The starting design is a 63-residue minibinder that lies against its target, an Antitoxin SocA-like Panacea domain-containing protein, mainly along its first helix.

Target sequence, which may be one domain of the protein: MFCEEKVAQMAAYLLHKRGGRMAYLKLMKLLYLADRVSMNNYGYPITGDRMVSMPKGPVLSQTLNLITGDYASDEFGWGAWIKSEKNYEISLRRKNVTRDDFESLSDAELGVLDAIWRQFGHMSRFDIVEYTHKHCTEWQDPGGSSYPISPSSIFIAVGKSPEVAEKLARELIERQQLDCFLQGLR

Starting binder: SLREALEALLEFVQMKYNINILKFIDLIDKNGNPSDEQVESFEERQKAFKAAREIIRELIKEV

This is the structural model for those sequences.
């Protein structure tokens, strides 16, 4: 299930490491790769977003809507942490943040973001896009459109056998269905 | 249902809006400053997608 507050804090954490400002496309790719690493390591994404193939590589669908400013955001989520800038850039709204300020993210989730920053933080948005085209085999070039990316294709792409990938994908879907049911009871 | 169909259409239009932005960024990255014609074409598409999106959002409110 998509968690706007978590993705806002993931974005804010990466912006903080960058020095407060980043290009839309670079941030989007870092967030996609973070969810991908979490799926590899723990069987679950951090954001719970829909993963989609687009012409410039894979994206997180609802997160991209937040980045481009086309989706109404929770005042306690994206808009509390993130500010849109001109020239397709995005910035951290808060000053003087520390690791302890990211209360919606576990130590494990912050560890994923640290690993993503270590591996990809130095790369340009062009280099990250090329990386996703070459190495994210779950991505299919959609031409002028988009295609959904299934959880099983991601599990296969990160090295799980087809059998394990199918099992993990079923467990993820069942977890999401259970979460929806439990929220309906409250 | 009608609501589900409208929400799918809204998602499609939002996707097209985002794709148009990504294509324009790619154009700038590859060619440098865009021509006046390229800027106008981009802005016309964005205006159309924004208008379609607003209409669909209003229809969803009525359902």
């Amino acid at each position: 299930m998509f968690c706007e507050e978590k993705v806002a804090q993931m974005a804010a954490y990466l912006l903080h490491k960058r020095g407060g400002r980043m290009a839309y496309l670079k941030l989007m790719k870092l967030l996609y790769l973070a969810d991908r690493v979490s799926m590899n390591n723990y069987g679950y994404p951090i954001t719970g977003d829909r993963m989609v193939s687009m012409p410039k590589g894979p994206v997180l669908s609802q997160t991209l809507n937040l980045i481009t400013g086309d989706y109404a955001s929770d005042e306690f989520g994206w808009g509390a942490w993130i500010k849109s800038e001109k020239n397709y850039e995005i910035s951290l709204r808060r000053k003087n943040v520390t690791r302890d300020d990211f209360e919606s993210l576990s130590d494990a989730e912050l560890g994923v973001l640290d690993a993503i920053w270590r591996q990809f933080g130095h790369m340009s948005r062009f280099d990250i896009v090329e990386y996703t085209h070459k190495h994210c085999t779950e991505w299919q070039d959609p031409g002028g459109s988009s295609y959904p990316i299934s959880p099983s294709s991601i599990f296969i792409a990160v090295g799980k056998s087809p059998e394990v990938a199918e099992k993990l994908a079923r467990e993820l879907i069942e977890r999401q269905q259970l979460d929806c049911f439990l929220q309906g009871l409250r | 249902s009608l609501r589900e169909a409208l929400e799918a259409l809204l998602e499609f239009v939002q996707m097209k809006y985002n794709i148009n932005i990504l294509k324009f960024i790619d154009l700038i990255d590859k060619n440098g400053n865009p021509s006046d014609e390229q800027v106008e074409s981009f802005e016309e598409r964005q205006k159309a997608f924004k208008a379609a999106r607003e209409i669909i959002r209003e229809l969803i409110k009525e359902v």

In the middle of helix 1, binder N18 hydrogen-bonds to target N65 and T68 and rests against L64. Around it, the binder's M15, I19, I21, F24 and I25 cover a surface that includes target M54, Y88, S145 and S146. Salt bridges join binder E11, D26 and D29 to target R50, K56 and R125, respectively. From helix 2, binder R53 and R57 reach target D70.

All structures and outcomes here are computed, not measured, with each effect judged by comparing the scores of predicted interfaces. Each step makes one or more replacements in the baseline, the best binder so far.

The first step, E11Q, is predicted to be tolerated. Binder E11 forms a salt bridge with target R50, whereas glutamine, similar in size but uncharged, only grazes it. The charge pair seems to add little, as is common when water competes for both partners. The starting design remains the baseline.

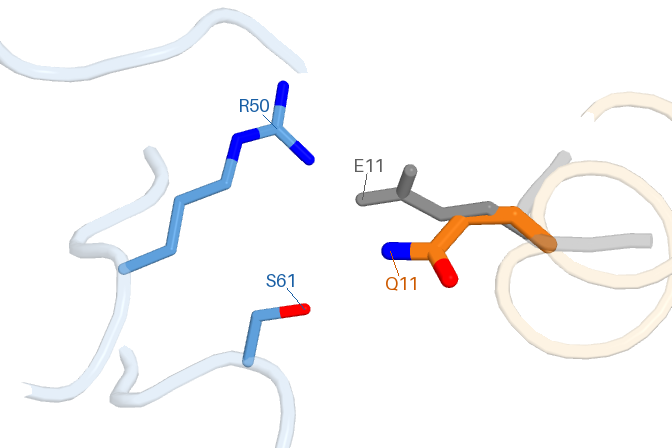
E11Q beside target R50 and S61, with the old side chain in gray, the new one in orange and target residues in blue. Here and below, any dashes link polar atoms that lie close in one sampled model; the discussion ignores those that don't recur across predictions.

With I25V, predicted binding is weaker. Binder I25 lies against the ring of target Y88, and valine is shorter by a methyl group. The variant cannot be placed reliably on the target, so its contacts are unknown, but the position may need a longer side chain to reach that ring. I25 stays.

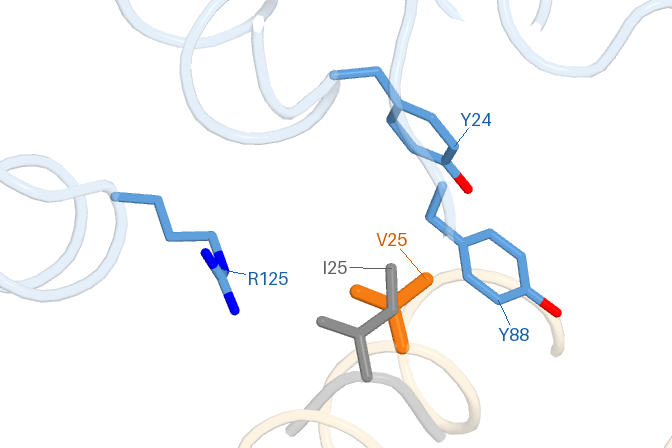
I25V with target Y24, Y88 and R125.

D26Y+D29F is inferior by the score. In the baseline, binder D26 pairs with target K56, while binder D29 pairs with target R125 and touches F126. Aromatic rings cannot supply the negative charge that suits these basic residues, which plausibly explains the loss. The variant has no dependable pose, neither replacement can be singled out, and both are dropped.

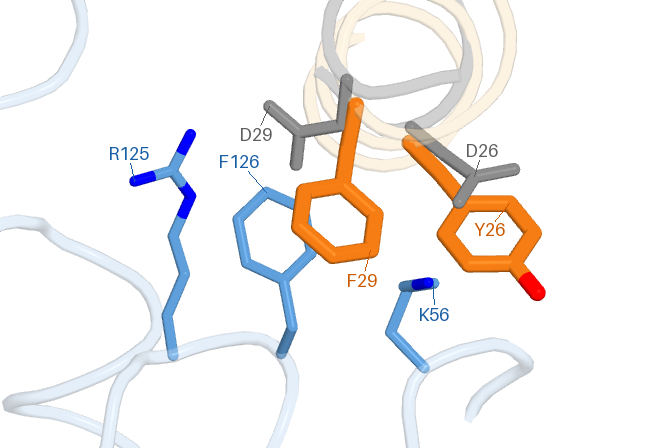
D26Y+D29F laid onto the earlier design's pose, near target K56, R125 and F126.

R53I is predicted to strengthen binding. Binder R53, on helix 2, makes a salt bridge with target D70, and isoleucine keeps only a glancing contact there. The contacts do not explain the gain, though it shows that a modelled salt bridge is not always worth keeping. R53I enters the baseline.

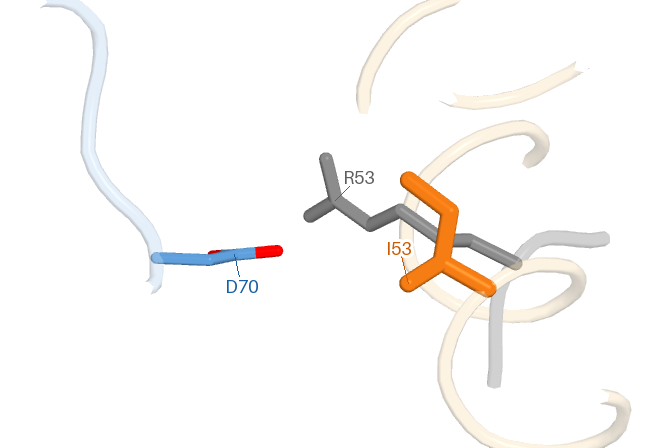
R53I next to target D70.

Q14I is predicted to be very damaging. Binder Q14 sits against target N65, whose amide is a natural partner for another amide. Isoleucine offers a branched hydrocarbon with no hydrogen-bonding groups, and the prediction no longer settles on a clear binding position. This patch probably prefers a polar neighbor, and Q14 is retained.

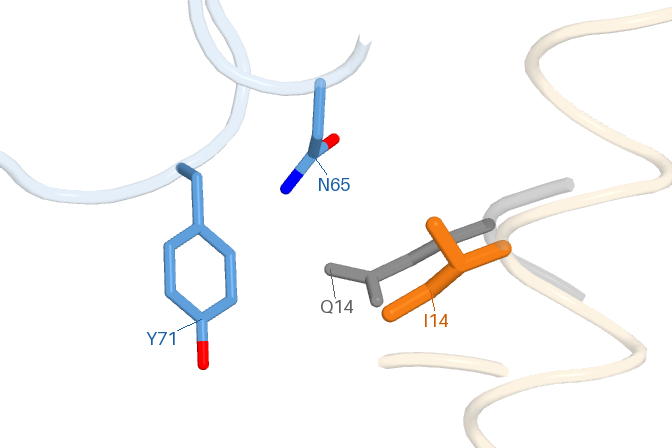
Q14I near target N65 and Y71.

For N18L+I53H, predicted binding is much weaker. Binder N18 hydrogen-bonds to target N65 and T68, which a leucine side chain cannot do despite its similar shape. Binder I53 hardly meets target D70, so N18L is the likelier cause, but the replacements come together and the variant's placement is uncertain. Neither is kept.

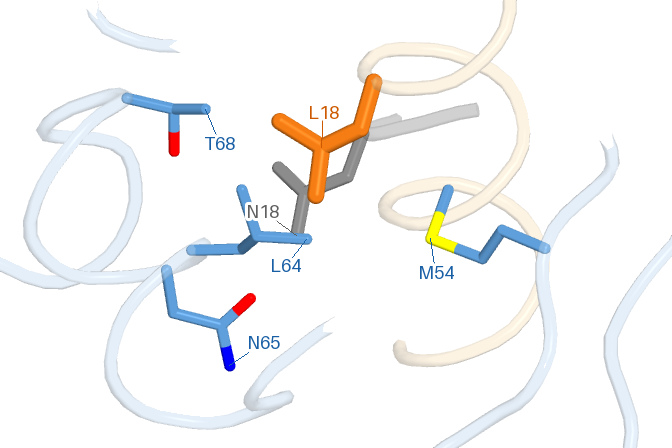
N18L among target M54, L64, N65 and T68.

E11Q+R57I is far inferior by the score. Beforehand, binder E11 pairs with target R50 and binder R57 only skims target D70 and Y71; afterward, there is no trustworthy pose. Since E11Q alone is tolerated in the starting design, suspicion falls on R57I or on the combination. Such light contacts do not explain so large a loss, although a positive charge near target D70 could matter at a distance. The baseline is unchanged.

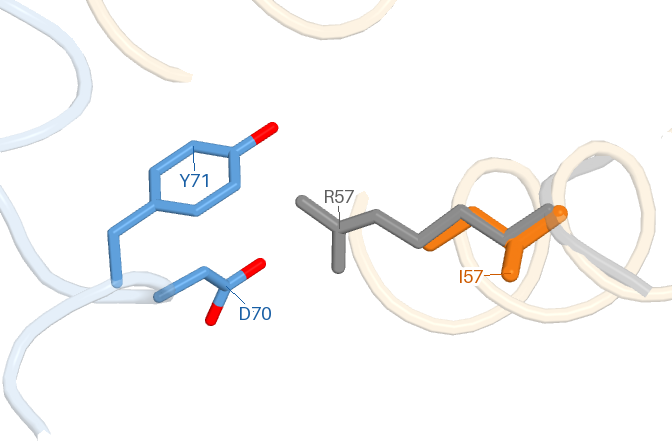
R57I laid onto the earlier design's pose, beside target D70 and Y71.

L22W+I25M is predicted to be advantageous. Binder L22 contacts only target M54. The much larger tryptophan spreads across target L25, M54, K56, V59 and L64, and hydrogen-bonds to target Y24. Its indole ring suits such a site, offering a broad nonpolar face with a hydrogen-bond donor on its edge. Binder M25 keeps the contact with target Y88 that isoleucine made.

Elsewhere, binder M15 gains target S61, binder K16 and Y17 hydrogen-bond to the target backbone at G144 and T68, and binder F24 loses its packing against target Y88. The contacts point to tryptophan as the main contributor, but this step does not isolate it. Both replacements join the baseline.

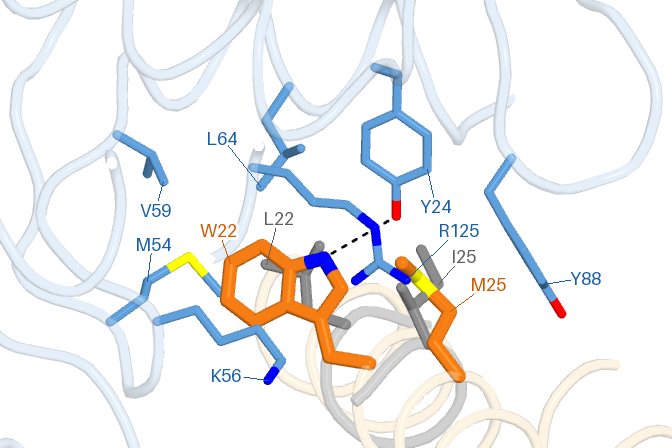
L22W+I25M with target Y24, M54, K56, V59, L64 and Y88.

M15L is predicted to weaken binding sharply. Binder M15 fits among target M54, S61 and S146. Leucine keeps M54 and S146 but trades S61 for S145. The effect spreads: binder I19 loses target M54 and S145, while binder I21 and F24 pick up target Y24 and Y88. A branched side chain may fit poorly where slender, flexible methionine lies, shifting the helix. M15 stays.

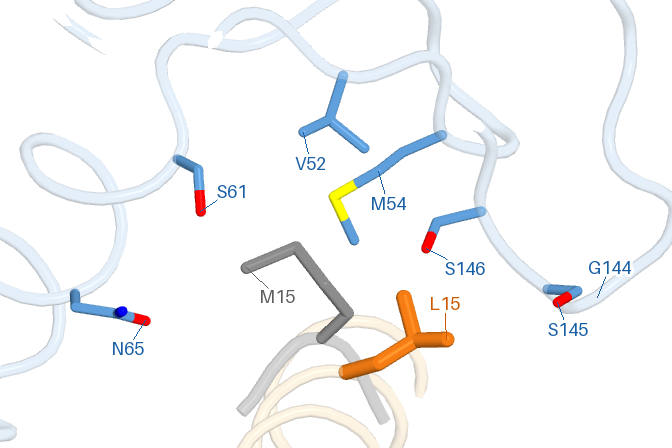
M15L surrounded by target V52, M54, S61, S145 and S146.

N18A makes predicted binding far weaker. Alanine removes the amide that bonds to target N65 and T68, along with some of the bulk that meets target L64, and no reliable pose emerges. Because this replacement comes alone, it ties the loss to position 18. Together with the earlier leucine variant, it suggests that the hydrogen bonds help locate the helix. N18 is retained.

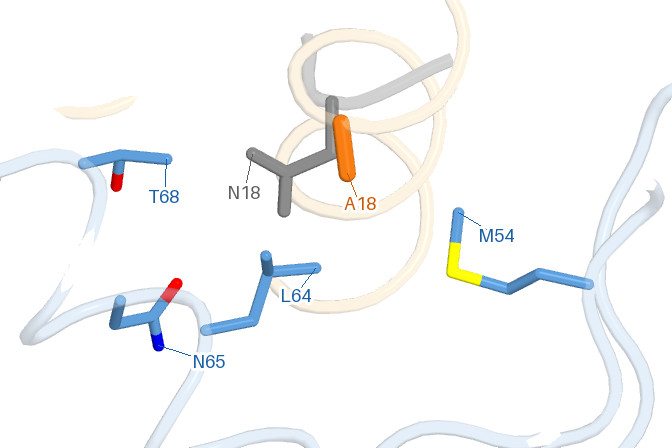
N18A facing target M54, L64, N65 and T68.

I28E is predicted to strengthen binding greatly. Binder I28 has no consistent contact with the target, whereas glutamate both lies against target Y88 and hydrogen-bonds to it. Tyrosine has a hydroxyl as well as a ring, and glutamate can meet the first with its carboxylate and the second with its methylene groups. That match probably underlies the gain, and E28 is carried forward.

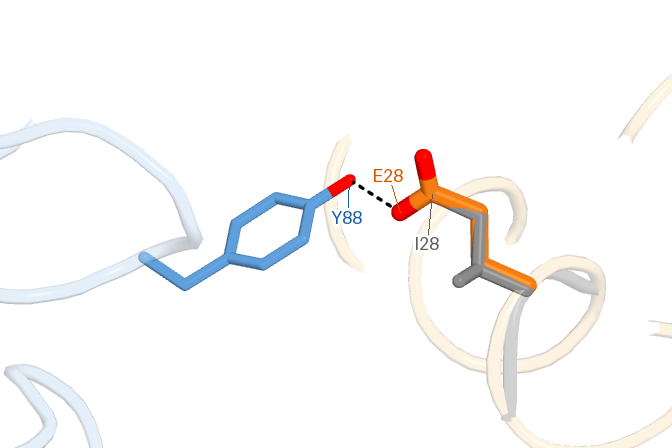
I28E beside target Y88.

Y17D+I19Y is predicted to be severely damaging. Binder Y17 rests on target T68 and bonds to its backbone, while binder I19 nestles against target M54, P55 and S145. Aspartate may be too short for the first role and tyrosine too bulky for the second. With no credible placement for the variant, these possibilities cannot be separated. The pair is discarded.

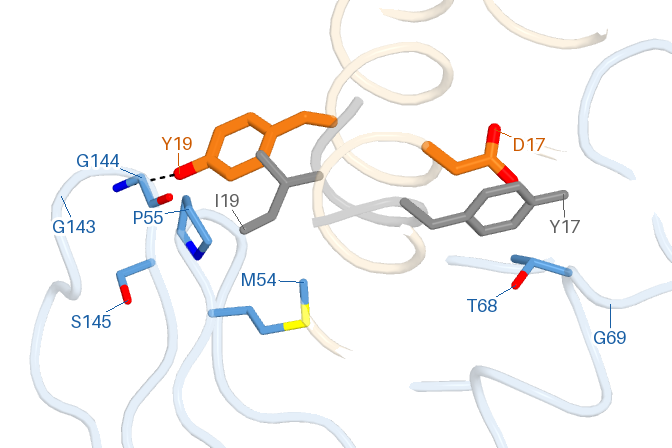
Y17D+I19Y near target M54, P55, T68 and S145.

With F12Y+E28L, predicted binding is weaker. Binder F12 only brushes target S145, and tyrosine there finds no lasting contact. Leucine at binder position 28 gives up the hydrogen bond to target Y88 and most of the packing. Binder M15 gains target S145, but the loss at Y88 probably outweighs this, given the earlier benefit of I28E. The baseline keeps F12 and E28.

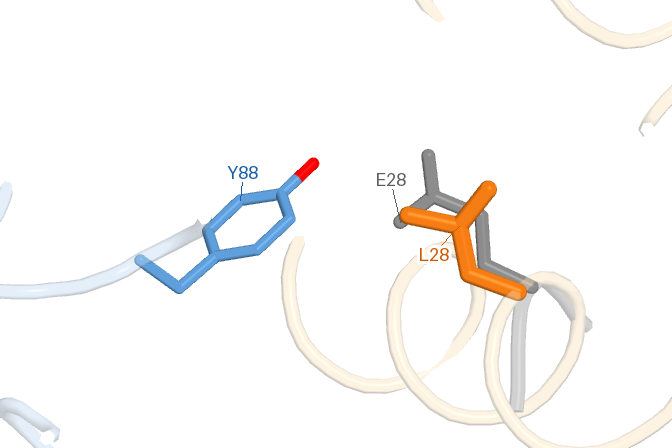
E28L next to target Y88.

E11V+K16Q is superior by the score. Valine exchanges binder E11's salt bridge to target R50 and hydrogen bond to target S61 for simple packing against R50. Glutamine gives up binder K16's bond to the backbone of target G144 and only grazes that loop. Meanwhile, binder M15 gains target L64, binder M25 gains target K56, and binder Y17 leaves target T68.

The helix may be settling into a position with better nonpolar packing at the expense of some polar contacts. Neither replacement can be credited alone, and both pass into the baseline.

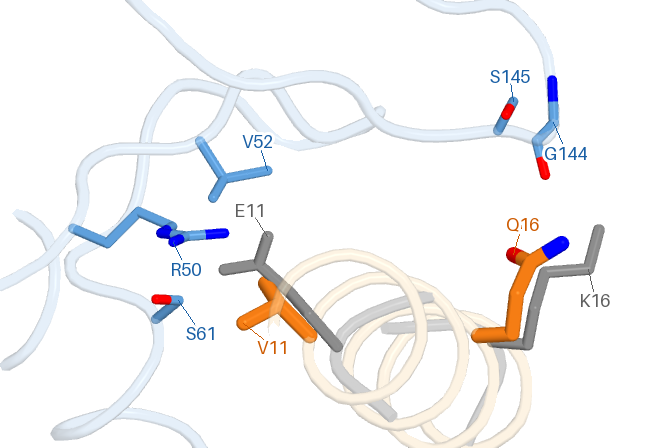
E11V+K16Q with target R50, V52, S61, G144 and S145.

W22L+F24Y is predicted to weaken binding greatly. Binder W22 hydrogen-bonds to target Y24 and covers target L25, M54, K56 and L64, of which leucine retains only K56. Binder M15 also loses target L64. At binder position 24, phenylalanine and tyrosine alike make only faint contact with target Y88, so removing the indole is the more likely cause. Both replacements are rejected.

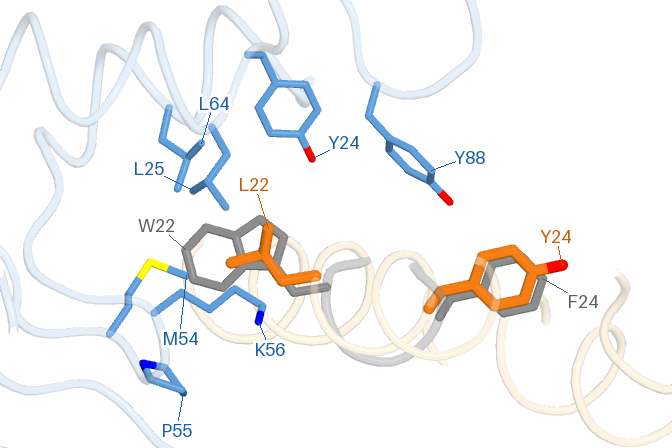
Binder replacements W22L+F24Y with target Y24, L25, M54, K56, L64 and Y88.

F12Y alone leaves predicted binding about the same. Either ring sits at the fringe of the interface, just skirting target S145 and S146, and the added hydroxyl finds no partner on the target. This supports reading the earlier F12Y+E28L loss as an effect of E28L, although the baseline has changed since then. F12 stays.

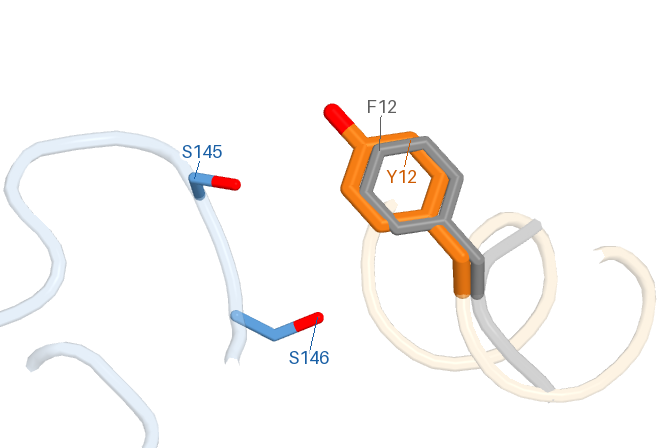
F12Y near target S145 and S146.

D26Y is far inferior by the score. The salt bridge from binder D26 to target K56 gives way to a ring lying against target K56 and F126. Binder Y17 and D29 gain contacts with target T68 and F126, but binder V11 loses target R50, binder I19 loses target S145, and binder N18 loses its bond to target N65. The new packing apparently cannot repay the lost charge pair and the disturbance along the helix, which also fits the D26Y+D29F result. D26 is kept.

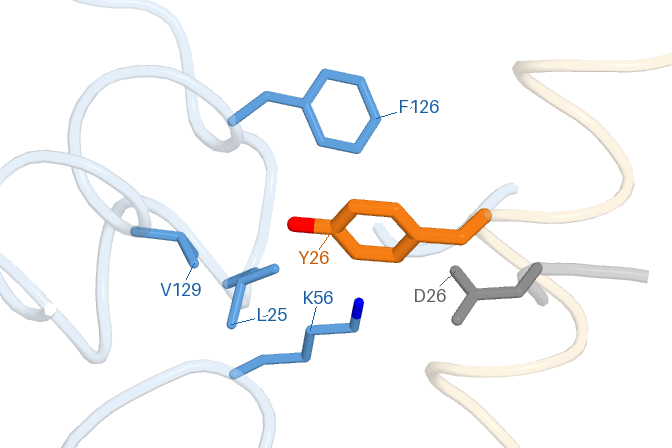
D26Y among target L25, K56, F126 and V129.

R57K is predicted to be tolerated. Binder R57 leans on target Y71, whereas lysine makes no persistent contact, and binder N18 again loses its bond to target N65. That bond alone therefore seems dispensable. Lysine preserves the positive charge that R57I removed, so charge or polarity may matter more here than direct contact, though R57I was never tried alone. The baseline keeps R57.

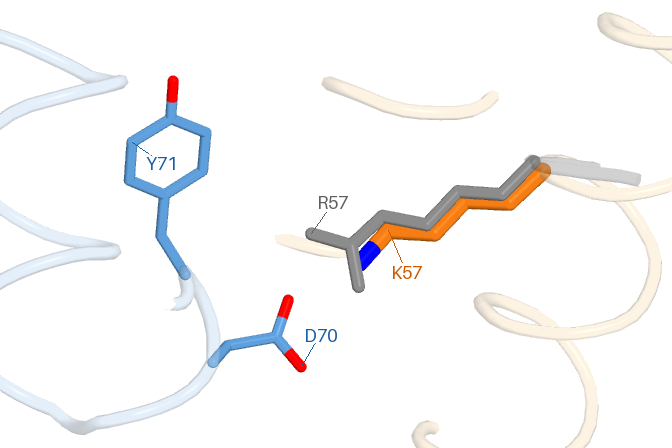
R57K beside target D70 and Y71.

The best design overall is E11V+K16Q+L22W+I25M+I28E+R53I. Its interface is confidently modelled, and its predicted binding is far stronger than that of the starting design.

Final binder: SLREALEALLVFVQMQYNINIWKFMDLEDKNGNPSDEQVESFEERQKAFKAAIEIIRELIKEV

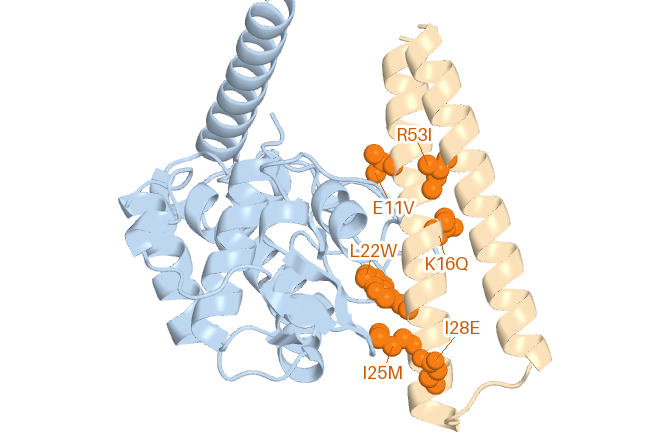
The whole final complex, with the target in pale blue, the binder in pale orange and the side chains that differ from the start as orange spheres.

For this target, the predictions favor a helix with a closely fitted nonpolar center. They prefer flexible methionine at binder position 15 and a broad tryptophan at 22, which also bonds to target Y24. Both cover target M54 and L64, with binder I19 alongside. Next to this center they favor amides, binder Q14 and N18, facing the polar patch of target N65 and T68.

Farther along, target Y88 is best served by a long nonpolar residue at binder position 25 and a hydrogen-bonding glutamate at 28. Binder D26 and D29 complement target K56 and R125, with the clearer evidence for D26. The edges appear more forgiving: binder positions 11 and 53 do not need their salt bridges, 12 accepts phenylalanine or tyrosine, and 57 accepts arginine or lysine.

The predictions disfavor nonpolar replacements at binder positions 14 and 18, leucine at 15, shortening 25 to valine, and an aromatic ring in place of the acid at 26. Paired replacements also caution against shrinking W22, making 28 or 57 nonpolar, and combining aspartate at 17 with tyrosine at 19.